Mutations in a nanobody modelled against TadD

An arginine projects from a helix of the Flp pilus assembly protein TadD from Hyphomicrobiales, offering a binder both a charged tip and a long aliphatic stem. The site examined here comprised this arginine, nearby helical residues and adjoining loops. All structures and effects on binding were computed, and none was measured.

Target sequence: MRERISHALGRDADEKALRDALKQRPDNVDAAIPLARGLLMRESPDEALEVLDNILLAAPGDVRALNAKGVVLDHEGRHHEAQTLYRQALATDPENPMLSNNLKLSLALEGKRQNGNPDPQLQADGRHAPYR

Starting nanobody sequence: QVQLQESGGGLVQPGGSLRLSCAASGRLTGIESTSWFRQAPGKEREFVAVAFVIGDSTFYADSVQGRFTVSRDDAKNTVYLQMNSLKPEDTAVYYCAILDDDPDGGVSVYWGQGTQVTVSA

This is the structural model for those sequences.
């Protein structure tokens, strides 16, 4: 069993601080990224996307927000949408190897789904984070 | 094959304006975005502005927000950077870049040769 009680309490306090920082400055990418990551790890991808979408309304070309949203979308199997965001981030930072690698990974993940691989339930491991 | 040529740079006094142009020639598959970057002497190249084709949105570096405007003329395959309220710290070589879709889903980046902008009293 994970350390849910202790982690949840600490996670809630960190989350409140991050949400407060976003209320103070809605374009605060430094707060939005760790908040979205925490939401994805708690299996709340729709809320993670909402946080990132609010950043992108204020800063449509922000590389970190675009990349983070792409990662959330890839975790959810929405690979084509993720690829669009990685390409947009590359427009701002065209020599960034992380973005190029994420685009290549997303293309490979989409190819595995399309090539008739049975649709395994990857809900716990649909995240890009290692879990084995 | 794909070539980008910037023009419109020059010497201008603080508070002045310049308009840069970037004309593309050659075969492009599907332009995702056009961007402007700059490199001042002794510094790394930095992002200035981007115009995205899908969504017709723009994004600017904090240092130029409100002073620079990027726009496109698709009929001429040309992108523009209107620079107003120029400051000495805007002095740099300005480069345009195009992100073009590859047929396999990847992207190719094309860079221009650069145009000098100098802002000095």
């Amino acid at each position: 069993m994970r350390e849910r009680i202790s982690h949840a309490l600490g996670r809630d306090a960190d989350e409140k601080a991050l949400r407060d920082a976003l209320k103070q400055r809605p374009d605060n990418v430094d707060a939005a990224i760790p908040l979205a990551r925490g939401l994805l790890m708690r299996e709340s991808p729709d809320e993670a996307l909402e946080v990132l979408d609010n950043i992108l309304l204020a800063a449509p070309g922000d590389v970190r927000a675009l990349n983070a949203k792409g990662v959330v979308l890839d975790h959810e199997g929405r690979h084509h949408e993720a690829q669009t965001l990685y390409r947009q981030a590359l427009a701002t930072d065209p020599e960034n190897p992380m973005l190029s690698n994420n685009l290549k990974l997303s293309l490979a993940l989409e190819g595995k789904r399309q090539n008739g691989n049975p649709d395994p339930q990857l809900q716990a491991d649909g995240r890009h984070a290692p879990y084995r | 094959q794909v070539q980008l040529q910037e023009s419109g740079g020059g010497l201008v006094q603080p508070g002045g304006s310049l308009r840069l142009s970037c004309a593309a020639s050659g075969r492009l598959t599907g332009i995702e975005s056009t961007s402007w970057f700059r490199q001042a002497p002794g510094k790394e190249r930095e992002f200035v502005a981007v115009a995205f084709v899908i969504g017709d949105s723009t994004f600017y570096a904090d240092s130029v927000q409100g002073r620079f405007t990027v726009s496109r003329d698709d009929a001429k395959n040309t992108v523009y950077l209107q620079m107003n309220s120029l400051k000495p710290e805007d002095t740099a070589v300005y480069y345009c870049a195009i992100l073009d879709d590859d047929p396999d889903g990847g992207v190719s980046v094309y860079w221009g040769q650069g145009t000098q902008v100098t802002v000095s009293a």

Residues are numbered sequentially along each chain, without an antibody numbering scheme. Each trial mutated the nanobody and was compared with the parent, the best design up to that point.

Trial 1 combined G105I/V109M in CDR3. The backbone of G105 had hydrogen-bonded to target R87, and V109 had rested against target P94. The pair was strongly disfavored by the calculation. No reliable pose emerged, and either larger side chain could have been responsible.

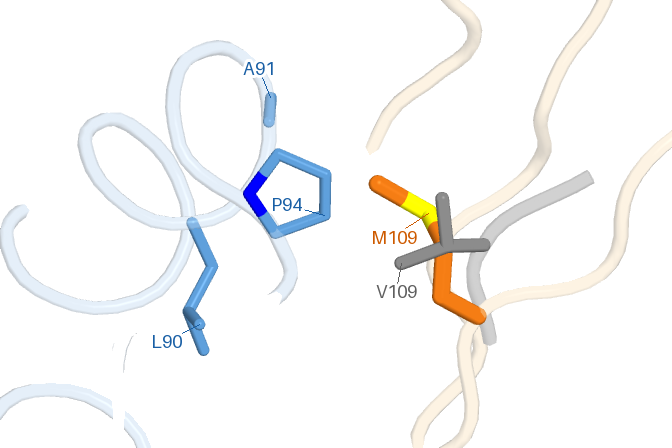
V109M near target L90, A91 and P94, with the old side chain in gray, the new one in orange and target residues in blue. Dashes in these pictures mark polar contacts in a single prediction; the text goes by what most predictions agree on, which may be fewer bonds.

Trial 2 made S35P/I54L. S35 in CDR1 had hydrogen-bonded to the backbone of target A91, while I54 in CDR2 had grazed target Q88. This variant underperformed in silico, and its placement was uncertain. Proline cannot donate a hydrogen bond and may distort a strand, although its effect was not separated from that of I54L.

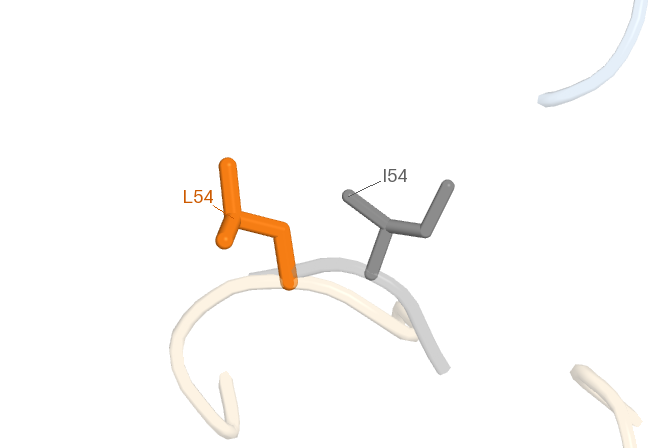
I54L, with the variant laid onto the parent's pose and no target residue close enough to be drawn.

In trial 3, G105N alone replaced the glycine whose backbone bonded to target R87. The variant was predicted to bind much worse and could not be placed with confidence. The loop may need the backbone angles or close approach that glycine allows.

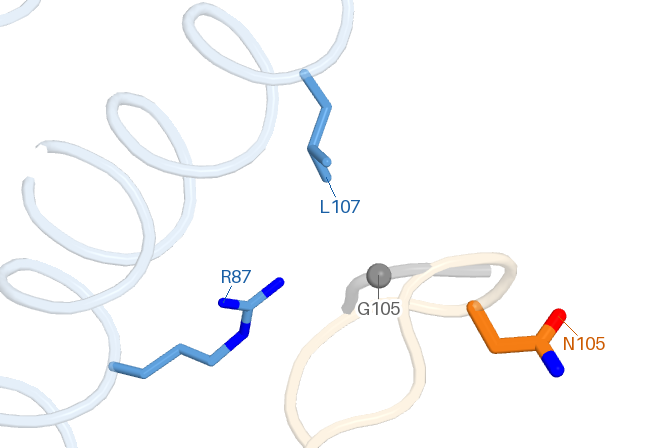
G105N, overlaid on the parent's pose near target R87 and L107.

Trial 4 introduced F52V in CDR2, where the phenyl ring had lain against target G61 and Q88. The calculation strongly disfavored it and gave no dependable pose. Valine was probably too short to span the gap between the target's loop and helix.

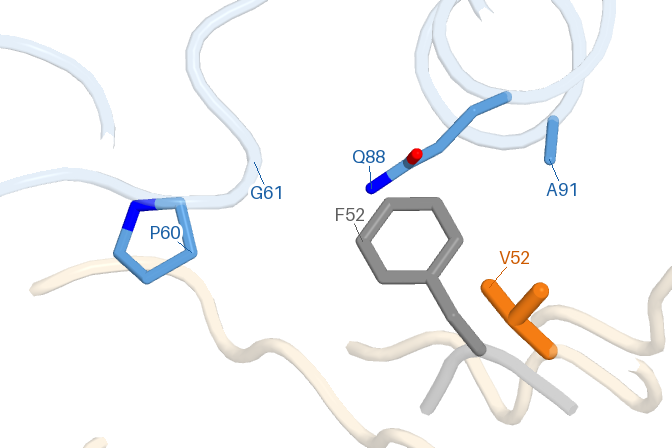
F52V near target P60, G61, Q88 and A91.

Trial 5, G105D, put an acid at the glycine bonded to target R87. It underperformed badly in silico, leaving no trustworthy pose. The chance to pair with the arginine apparently did not offset the loss of glycine.

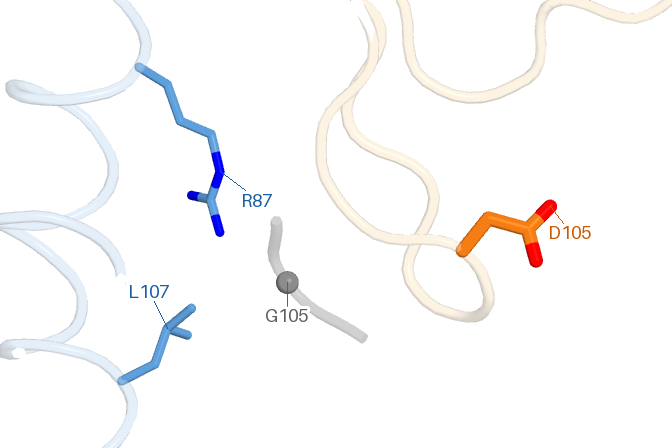
G105D, overlaid on the parent's pose near target R87 and L107.

Trial 6 enlarged two CDR2 residues that had only brushed target P60, through S57M/T58F. Predicted binding was far worse, and the nanobody's position was unresolved. The added bulk may have crowded the target loop or disturbed CDR2, but neither mutation was tested alone.

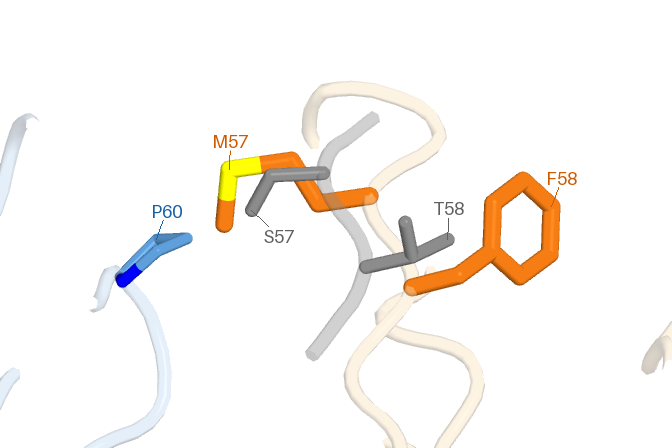
S57M/T58F near target P60.

Trial 7 tested F52I at the ring that met target G61 and Q88. This mutation was heavily disfavored by the calculation, with no credible pose. Together with the valine result, it suggested that hydrophobicity alone could not replace a broad, flat ring.

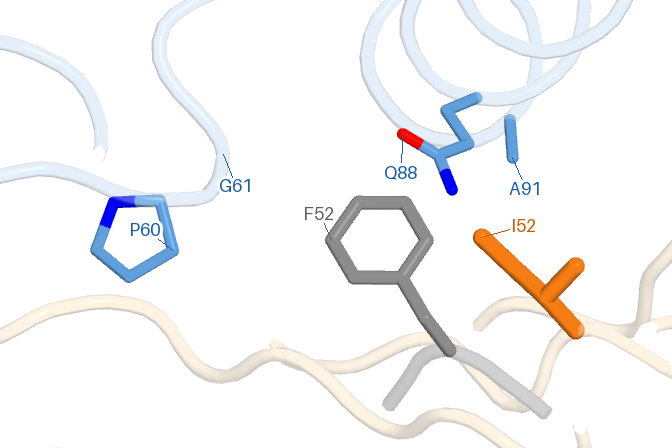
F52I near target P60, G61, Q88 and A91.

In trial 8, V50N altered a CDR2 residue in marginal contact with target A91 and T92. The variant was predicted to bind much worse, and no arrangement was well supported. A polar amide may have been left without partners here, or valine may have been supporting the neighboring binder side chains.

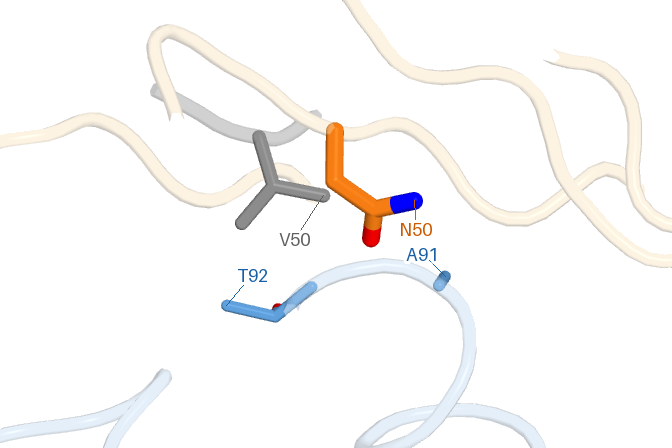
V50N near target A91 and T92.

Trial 9 made S33A in CDR1, where the serine had lightly touched target A91. It outperformed the parent in silico and was carried forward. The alanine touched A91 just as lightly, so the contacts did not explain the gain. Removing a hydroxyl beside a methyl group may have lowered the cost of shedding water.

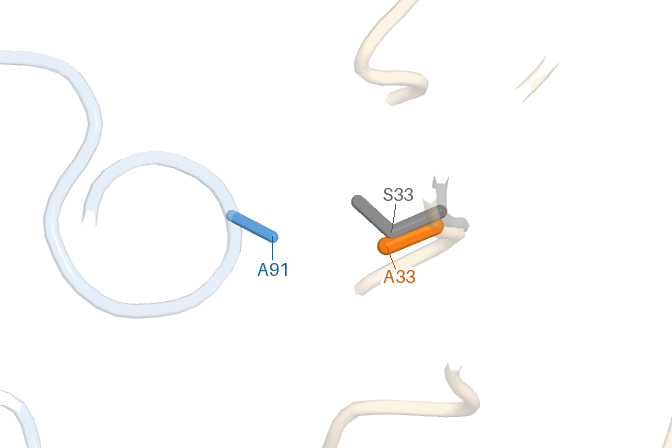
S33A near target A91.

Trial 10 paired L99M/G105W in CDR3. L99 had packed against target R87, L90 and A91, and G105 had supplied the backbone bond to R87. The calculation disfavored the pair by a wide margin and yielded no reliable pose. Losing the glycine could have sufficed, as in trials 3 and 5, so the effect of methionine remained unknown.

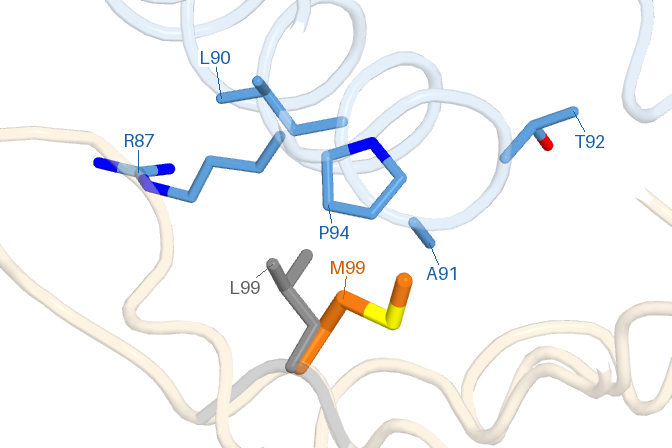
L99M, overlaid on the parent's pose near target R87, L90, A91, T92 and P94.

Trial 11 combined F52E/L99F, replacing the ring against target G61 and Q88 and the leucine against target R87, L90 and A91. The variant fell far short of the parent in silico and lacked a convincing pose. The result fitted a need for the ring at position 52, though a bulkier residue at 99 may have contributed.

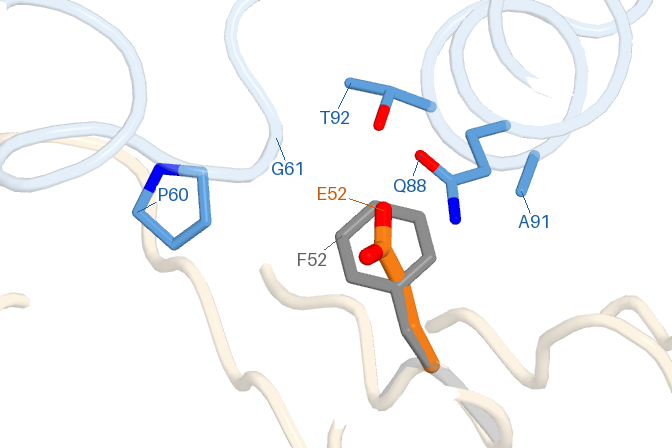
F52E, overlaid on the parent's pose near target P60, G61, Q88, A91 and T92.

Trial 12 introduced V107M in CDR3, where the parent's valine packed against target R87. Binding was predicted to be worse. The methionine kept that contact and also reached target L90, so no lost contact explained the result. Its flexible chain may have been costlier to order than compact valine.

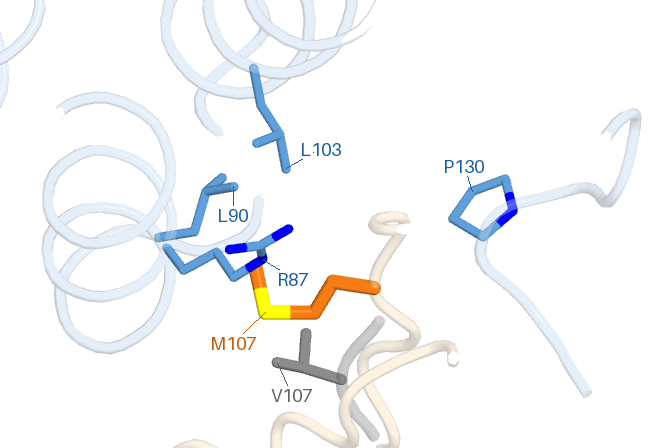
V107M near target R87, L90, L103 and P130.

Trial 13 made E32I in CDR1, at a glutamate that only skimmed target R87 in the parent. The calculation favored it, and it joined S33A in the new parent. The isoleucine packed against R87, and binder D101 regained a salt bridge to R87 seen in the starting design. A nonpolar side chain may have suited the arginine's stem better than an acid that formed no salt bridge.

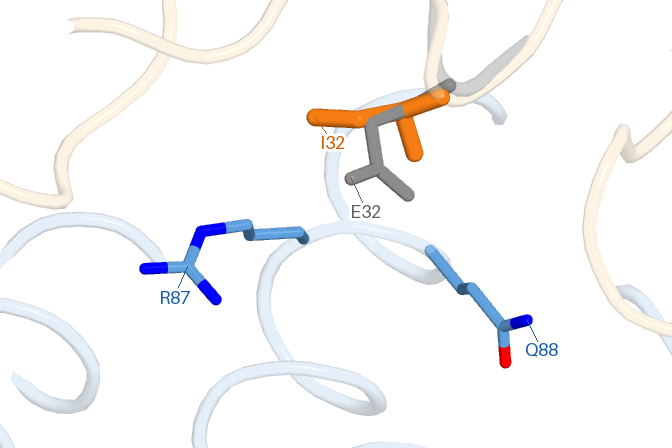
E32I near target R87 and Q88.

Trial 14 tested I54S/F59P in CDR2. I54 had grazed target T84 and Q88, while F59 had covered the target loop of A59, P60, G61 and D62. The pair underperformed severely in silico. Neither new residue held a steady contact, and binder F52 and S57 lost their packing on target G61 and P60, respectively. F52 now met target A91, and framework R45 formed a salt bridge with target E95. The nanobody seemed to have slipped off the loop, plausibly through loss of the F59 ring, although that mutation was not isolated.

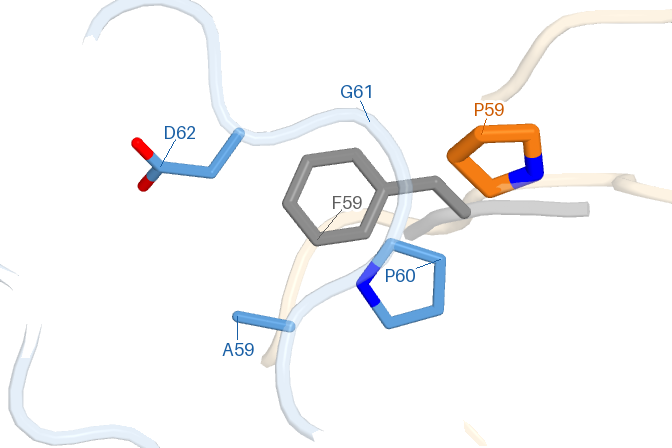
F59P near target A59, P60, G61 and D62.

Trial 15 combined L99A/D101N in CDR3. In the parent, L99 packed against target L90 and A91, and D101 formed the salt bridge with target R87. The variant was predicted to bind far better and was retained. A99 kept only the A91 contact, and N101 merely brushed R87, but binder I32 gained packing on target Q88 and binder V107 on target L90. A smaller residue at 99 may have let the loops settle closer, and a neutral one at 101 may have been easier to bury. Their contributions could not be separated.

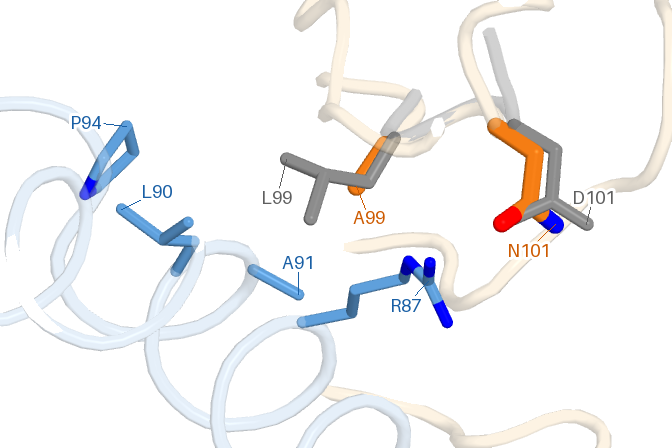
L99A/D101N near target R87, L90, A91 and P94.

The best design overall carried E32I/S33A/L99A/D101N. It far outperformed the starting nanobody in silico, and its interface was modelled with confidence.

Final nanobody sequence: QVQLQESGGGLVQPGGSLRLSCAASGRLTGIIATSWFRQAPGKEREFVAVAFVIGDSTFYADSVQGRFTVSRDDAKNTVYLQMNSLKPEDTAVYYCAIADNDPDGGVSVYWGQGTQVTVSA

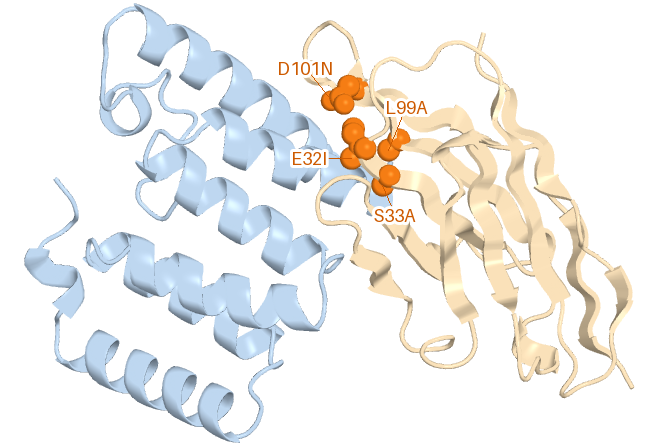
The final complex, with the target in pale blue, the nanobody in pale orange and side chains that differ from the start as orange spheres.

The predictions favored a compact, largely nonpolar binding surface. Target R87 was best met by binder I32 and V107 and a backbone hydrogen bond from G105, with no salt bridge required. Opposite target A91, they favored alanine at binder position 33 and, in combination with N101, at 99. Aromatic F52 bridged target G61 and Q88, and aromatic F59 covered the target loop from A59 to D62, with binder S57 against P60. Binder F37, V109 and W111 packed around target P94, and F47 against target T92, although none was varied alone. The calculations argued against replacing G105, exchanging F52 for a branched aliphatic residue, making position 50 polar or lengthening V107 to methionine. Less directly, they cautioned against proline at 35 or 59 and added bulk at 57 and 58.